The target is a ribosomal protein eL8/eL30/eS12/Gadd45 domain-containing protein from Scleractinia, possibly a single domain of it.

Target sequence: MTQETIENETDEFCRENMGDMVHRLKIRWALQEVLNQAQINGHLVCGVHDAANELAVDLDTIGLCVLVENPRADAGIQVHCRLIEAYCWECAIPVIKVNNSCKLSEMTKHHMMLREPLHCVLVKNLSSDVESVSTLLQFARHSPAPLLKIT

Starting antibody Fv, numbered sequentially along each chain: VH: EVQLQQSGPGLVKPSQTLSLTCAISGDSISRIKYAWNWIRQSPSRGLEWLGRTYHRSGWRNDYAVSVKSRITINPDTSKNQFSLQLNSVTPEDTAVYYCARQPIWGWNAPLGNDFDVWGQGTMVTVSS VL: QAVVTQPASVSGSPGQSITISCTGTSSGISRYNFVSWYQQHPGKAPKLIIYENSYRPSGISYRFSGSKSGNTASLTISGLQAEDEANYYCSSGGSTISFGGGTKVTVL

Here is the predicted structure of the unmutated complex.
Amino acid sequence: MTQETIENETDEFCRENMGDMVHRLKIRWALQEVLNQAQINGHLVCGVHDAANELAVDLDTIGLCVLVENPRADAGIQVHCRLIEAYCWECAIPVIKVNNSCKLSEMTKHHMMLREPLHCVLVKNLSSDVESVSTLLQFARHSPAPLLKIT
Amino acid sequence: EVQLQQSGPGLVKPSQTLSLTCAISGDSISRIKYAWNWIRQSPSRGLEWLGRTYHRSGWRNDYAVSVKSRITINPDTSKNQFSLQLNSVTPEDTAVYYCARQPIWGWNAPLGNDFDVWGQGTMVTVSS
Amino acid sequence: QAVVTQPASVSGSPGQSITISCTGTSSGISRYNFVSWYQQHPGKAPKLIIYENSYRPSGISYRFSGSKSGNTASLTISGLQAEDEANYYCSSGGSTISFGGGTKVTVL
Repeated sequence: MTQETIENETDEFCRENMGDMVHRLKIRWALQEVLNQAQINGHLVCGVHDAANELAVDLDTIGLCVLVENPRADAGIQVHCRLIEAYCWECAIPVIKVNNSCKLSEMTKHHMMLREPLHCVLVKNLSSDVESVSTLLQFARHSPAPLLKIT
Repeated sequence: EVQLQQSGPGLVKPSQTLSLTCAISGDSISRIKYAWNWIRQSPSRGLEWLGRTYHRSGWRNDYAVSVKSRITINPDTSKNQFSLQLNSVTPEDTAVYYCARQPIWGWNAPLGNDFDVWGQGTMVTVSS
Repeated sequence: QAVVTQPASVSGSPGQSITISCTGTSSGISRYNFVSWYQQHPGKAPKLIIYENSYRPSGISYRFSGSKSGNTASLTISGLQAEDEANYYCSSGGSTISFGGGTKVTVL
């Protein structure tokens, strides 16, 4: 490895770390905007059971799946989320993972329904003409582990 | 490695039908992550997207407005191929024709316009 | 004329950086559409070098970079080399996929 190559790799690593922090904030805002719009239009499917059912009966309208990655969650929920994730991959439905079920419930206003913490949300009827949608889909496609940490 | 191999005649008479085939190796035409496209190139028109076929809950087609009345793109899953038929050709249809793979995702409508694998091209001349 | 517009030619000396613009009308490139760039050498099929505005496929040199702002996308080739002499096309998608007219890059 030449000195120039080593220096270029170092610069790229530093830029990726700074870009990663800015990129994560942009992705979080895009997710909030998409979830807000979907909630207003009645295009959210919340909960693992309802999500599994909707995937089976109305697949053509599903544009995005948001899953909570929580290794401490109930084993049944973890199994259902893994099955939903596998089905989404087979059907080319983008999947974004988040690390906080309570925060996801807040972002979808699901917590206002006095329901248990949310582990899975499907977003229906996405429009490619919305910048936030393009941002989320680009994140899901290009991240090796599309996990968005939300606090 | 995915490869696209084109075949078909290079000379077509005016008013006849241009017919080309693109064979896919290294991937399945039924894979829902991809759309299969025809694109042509001429000195006067440059690169021109003609249409695509892709599988969702059935086969779907999108065609460019300029050729929509004359074009048919058909998948053949048993041969892992897809075809182009362009009816009623004129000398203005003379071009190099390419097939191309397009990664897609999003179930409602395909996203992207990136053609990541191209066939070698077939020069088609429309002349008497 | 294509819905998206590129300069007919751009030239540069070896080692220089050049930039090719791709400018759309309001119906050609919007801030929401992804832009791709293709390199085409004579007698060969186009080759994807930039997709989704700024990403490089595997095997594409870091000397190629892309960006998009408003209705204008840009391809920058840094450290210009003789093999970069080719035609370059942008494309934009939405309900209609459009290609630019192409830019011939000449290395002096």

All structures are computer models, and binding effects are predicted from their interfaces rather than measured.

Introducing VL Tyr55Met lowers the predicted affinity for the target. In CDR-L2, the tyrosine rests against target Gln138 and His142. The methionine candidate has no reliable pose, but a flexible chain may be a poor substitute for a flat ring here.

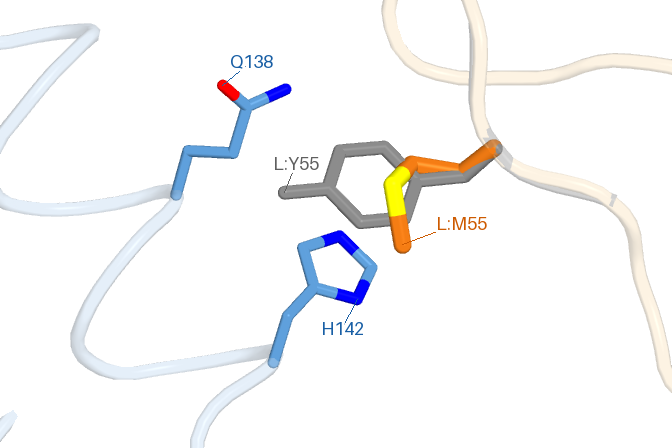
VL Tyr55Met, overlaid on the earlier pose near target Gln138 and His142, with the old side chain gray, the new one orange and target residues blue. These views use one predicted model apiece and draw its polar contacts as dashes; the description keeps to bonds found in a majority of the models.

Computed for VL Tyr32Phe/Phe34Tyr: weaker binding. In CDR-L1, Tyr32 originally meets target Glu131, while Phe34 lies against target Ser134 and Gln138. The changes shift a hydroxyl between the two rings, but the candidate cannot be placed confidently, and neither change can be blamed alone.

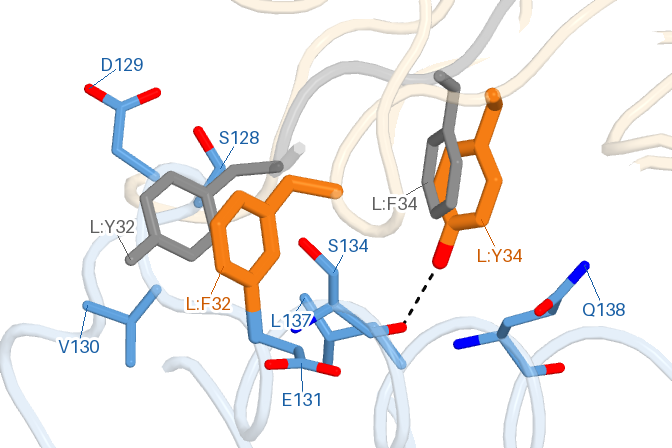
VL Tyr32Phe/Phe34Tyr near target Glu131, Ser134 and Gln138.

Variant VH Trp107Gly/Asn108Phe is predicted to behave much like the running best. The CDR-H3 tryptophan contacts target Leu59, Asp60 and Cys91 and hydrogen-bonds to Asp60, whereas both new residues only graze the target. A new backbone hydrogen bond between VH Ser57 and target Asp60 may offset the loss.

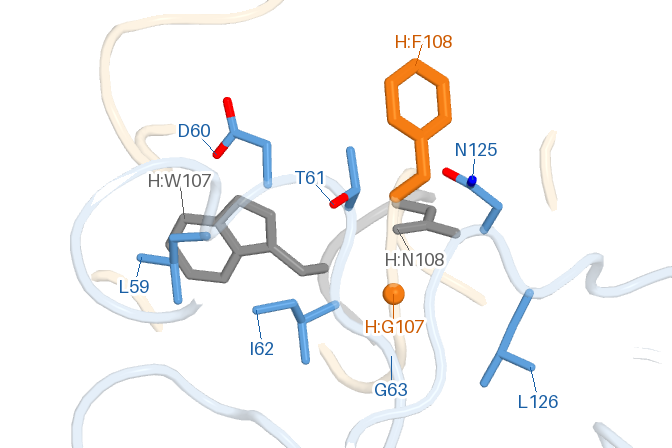
VH Trp107Gly/Asn108Phe near target Leu59, Asp60 and Ile62.

With VH Leu111Ile under evaluation, the model predicts a looser binder than the running best. This CDR-H3 leucine only brushes target Ser128 and Leu137, and the candidate lacks a dependable pose. Branching nearer the backbone might disturb the loop, but the contacts offer no explanation.

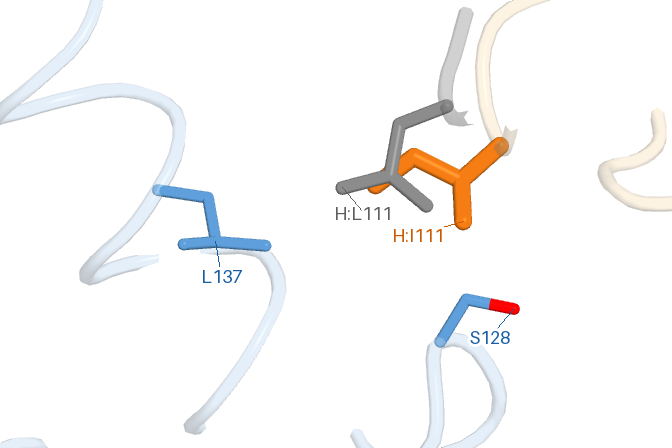
VH Leu111Ile near target Ser128 and Leu137.

The short version for VH Gly112Leu: likely much better binding. The glycine has no stable target contact, and the leucine only just reaches target Arg141, too little to explain the gain. Replacing a flexible glycine may steady CDR-H3. This candidate becomes the running best.

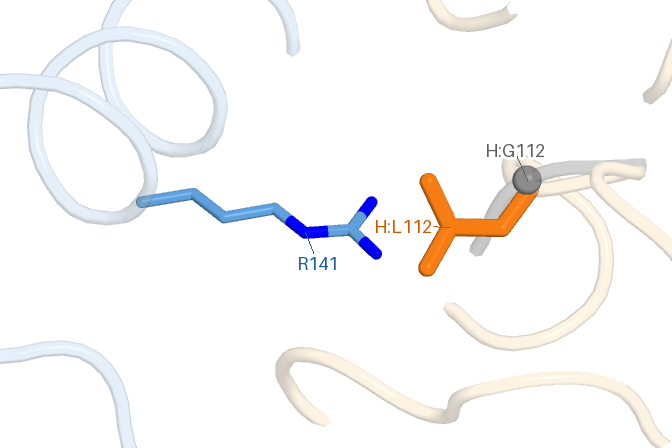
VH Gly112Leu beside target Arg141.

Introducing VH Lys33Arg leaves predicted affinity about the same. The CDR-H1 lysine skims target Trp89 and Ala92, while arginine lies against Trp89 and hydrogen-bonds to its backbone. The closer fit brings no clear benefit, so lysine stays.

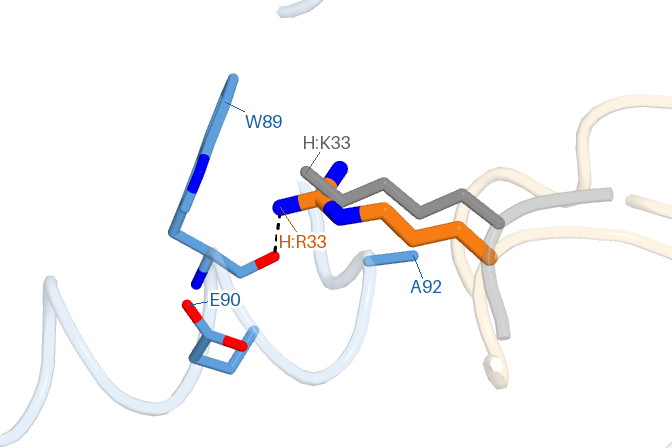
VH Lys33Arg near target Trp89, Glu90 and Ala92.

Computed for VL Tyr32Arg: essentially unaltered binding. In the running best, the tyrosine contacts target Asp129, Val130 and Glu131, with a backbone hydrogen bond to target Ser134. Arginine preserves all but the Val130 contact, yet forms no salt bridge with either acid. The change is not kept.

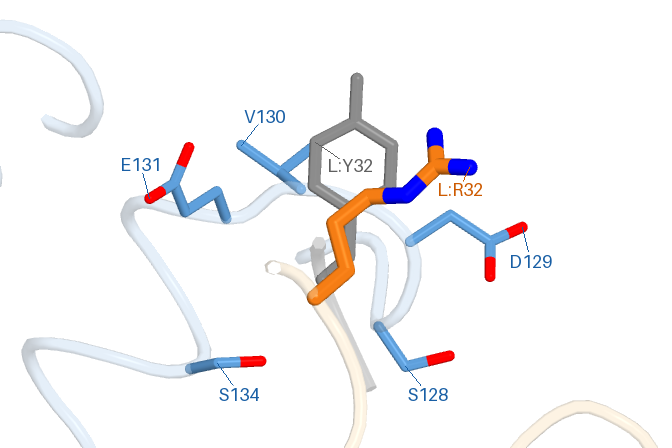
VL Tyr32Arg near target Asp129, Val130, Glu131 and Ser134.

Variant VH Ile32Met behaves as an improved binder in the model and becomes the running best. Both side chains sit against target Cys91, so the contacts do not account for the gain. Unbranched methionine may adapt more easily to this nonpolar spot.

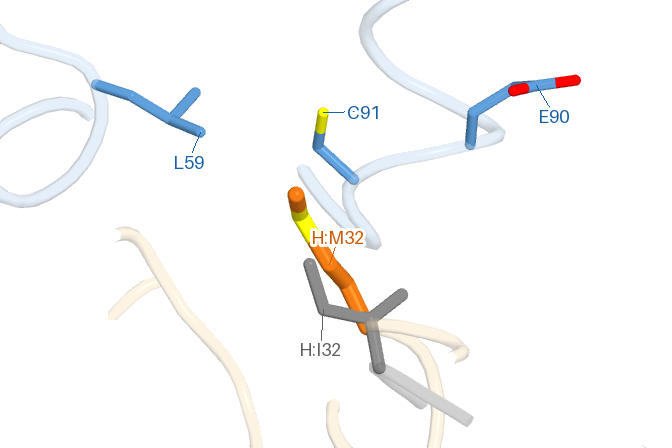
VH Ile32Met near target Leu59, Glu90 and Cys91.

When VH Arg56Met/Pro103Asp is evaluated, the predicted result is a far looser binder, without a trustworthy pose. Arg56 in CDR-H2 hydrogen-bonds to the backbone of target Cys91, which a methionine side chain cannot replicate. Pro103 scarcely contacts target Arg141 but may shape CDR-H3. Either loss could be responsible.

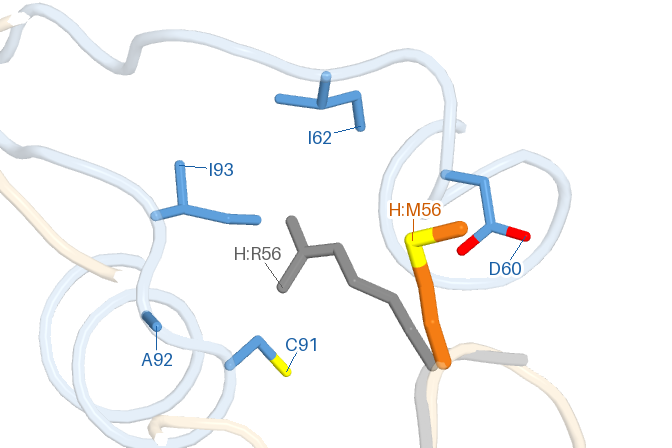
VH Arg56Met, overlaid on the earlier pose near target Asp60 and Cys91.

The short version for VH Trp105Asp: likely much worse binding. This CDR-H3 tryptophan spans target Ala92, Ile93, Pro94, Leu137, Ala140 and Arg141 and hydrogen-bonds to the Leu137 backbone. Aspartate retains only Pro94 and Arg141, gaining a salt bridge to Arg141 as VH Asp114 loses its own. An exchanged charge pair apparently cannot replace broad hydrophobic coverage.

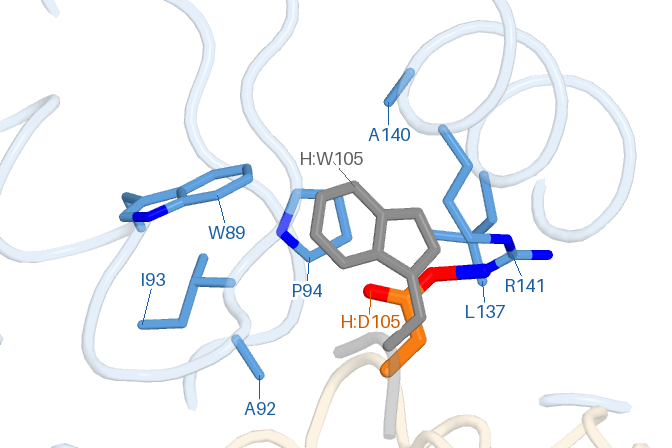
VH Trp105Asp near target Pro94, Leu137 and Arg141.

Introducing VL Phe34Thr/Tyr55Leu sharply lowers predicted affinity. The changes remove one ring from target Ser134 and Gln138 and another from target Gln138 and His142, and no reliable pose emerges. Smaller side chains probably cover this helix poorly, though their effects cannot be separated.

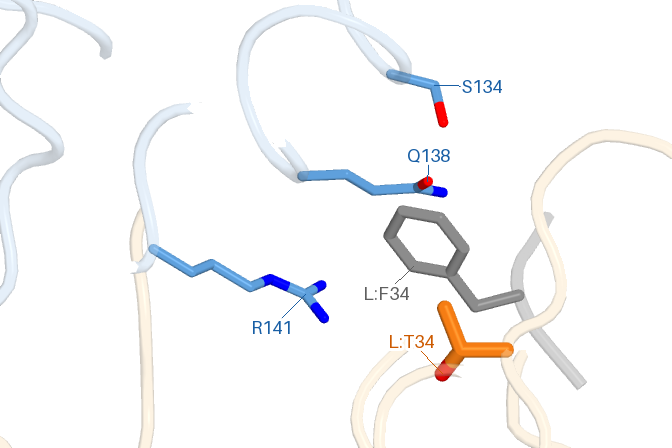
VL Phe34Thr near target Ser134, Gln138 and Arg141.

Computed for VH Trp107Lys/Asn108Phe: weaker binding. Both original residues now touch the target only lightly. Lysine hydrogen-bonds to the backbone of target Leu126, and phenylalanine nestles against target Gly63, Leu126, Val133 and Leu137. However, VH Trp105 loses its hydrogen bond to target Leu137 and its contact with target Ala140, suggesting that the new contacts come at the expense of more valuable ones.

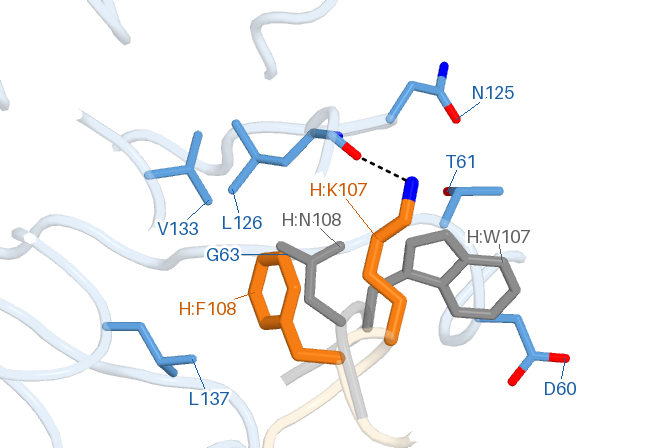
VH Trp107Lys/Asn108Phe near target Gly63, Leu126, Val133 and Leu137.

Variant VL Tyr55Pro is modelled as a severely compromised binder. Where tyrosine covers target Gln138 and His142, proline merely grazes Gln138. VL Tyr51 also loses target His142, and VH Trp105 loses its packing and hydrogen bond with target Leu137. Removing the aromatic ring and constraining the backbone seems to unsettle contacts in both chains.

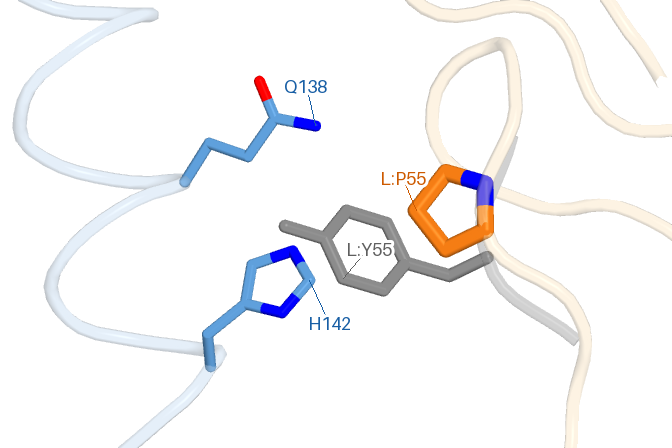
VL Tyr55Pro near target Gln138 and His142.

Evaluation of VH Lys33Arg/Pro110Glu predicts a tighter binder, and both changes enter the running best. Arginine trades lysine's contacts with target Trp89 and Glu90 for packing and a backbone hydrogen bond at Trp89. Neither residue at VH 110 contacts the target steadily, and VL Arg31 and Phe34 lose target Glu131 and Ser134, respectively. Arginine alone was neutral in an earlier background, so the gain may involve the glutamate or the combination, but the contacts do not settle this.

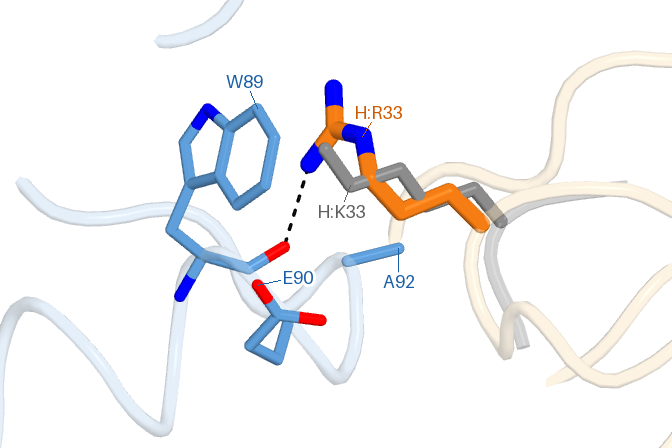
VH Lys33Arg near target Trp89, Glu90 and Ala92.

The short version for VL Arg31Lys: likely no change. Neither CDR-L1 side chain holds a lasting target contact, and the positive charge is conserved. VL Tyr32 loses target Val130 at no evident cost. Arginine is retained.

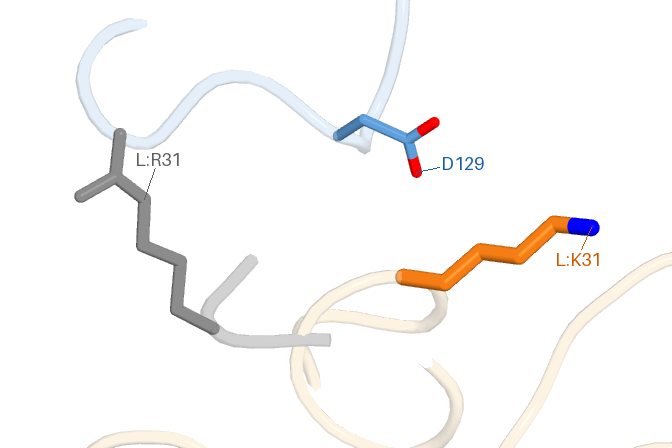
VL Arg31Lys near target Asp129, with the old binder overlaid on the new pose.

Introducing VL Glu52Asp roughly maintains predicted affinity. Like glutamate, the shorter CDR-L2 acid forms a salt bridge with target Arg141 and a hydrogen bond with target His142, but it gives up hydrogen bonding to target Gln138. New contacts, including a salt bridge from VL Arg31 to target Glu131, may compensate. Glutamate stays.

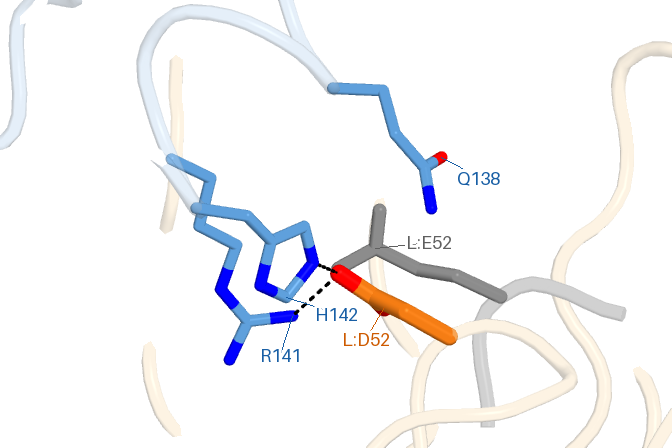
VL Glu52Asp near target Gln138, Arg141 and His142.

Computed for VL Phe34Asp: much weaker binding. The phenylalanine rests on target Gln138, and the candidate has no convincing pose. A small charged group probably cannot supply the same nonpolar surface, although the earlier setback involving tyrosine here suggests that a ring alone may not suffice.

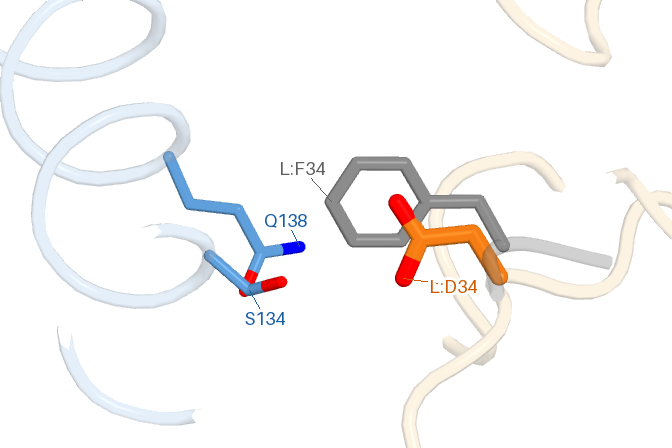
VL Phe34Asp, overlaid on the earlier pose near target Ser134 and Gln138.

The best design overall carries VH Ile32Met/Lys33Arg/Pro110Glu/Gly112Leu and an unchanged VL. It has a confidently modelled interface and is predicted to bind far better than the starting antibody.

Final sequence: VH: EVQLQQSGPGLVKPSQTLSLTCAISGDSISRMRYAWNWIRQSPSRGLEWLGRTYHRSGWRNDYAVSVKSRITINPDTSKNQFSLQLNSVTPEDTAVYYCARQPIWGWNAELLNDFDVWGQGTMVTVSS VL: QAVVTQPASVSGSPGQSITISCTGTSSGISRYNFVSWYQQHPGKAPKLIIYENSYRPSGISYRFSGSKSGNTASLTISGLQAEDEANYYCSSGGSTISFGGGTKVTVL

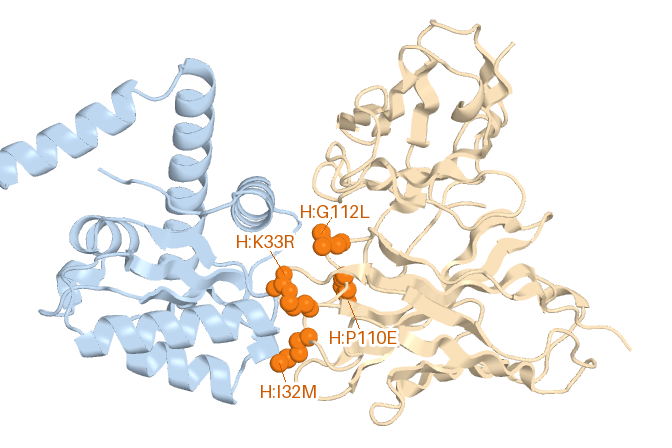
The final complex, with the target pale blue, the binder pale orange and side chains that differ from the start as orange spheres.

For this target, the predictions favor a large aromatic residue at VH 105, covering target Ala92, Pro94, Leu137, Ala140 and Arg141. They also favor keeping VL Phe34 against target Gln138 and VL Tyr55, alongside VL Tyr51, against target His142. Acids at VH 114 and VL 52 pair with target Arg141, with either glutamate or aspartate serving at VL 52. VH Arg56, Ser57 and Arg60 supply polar partners for target Asp60, though none is tested alone.

Around this core, the models prefer leucine to glycine at VH 112, methionine at VH 32 against target Cys91, and VH Arg33 together with Glu110. Lysine at VL 31 and arginine at VL 32 are tolerated. The predictions argue against aspartate at VH 105 or VL 34, nonaromatic residues at VL 55, isoleucine at VH 111, the paired loss of VH Arg56 and Pro103, and added CDR-H3 contacts that loosen the hold of VH Trp105.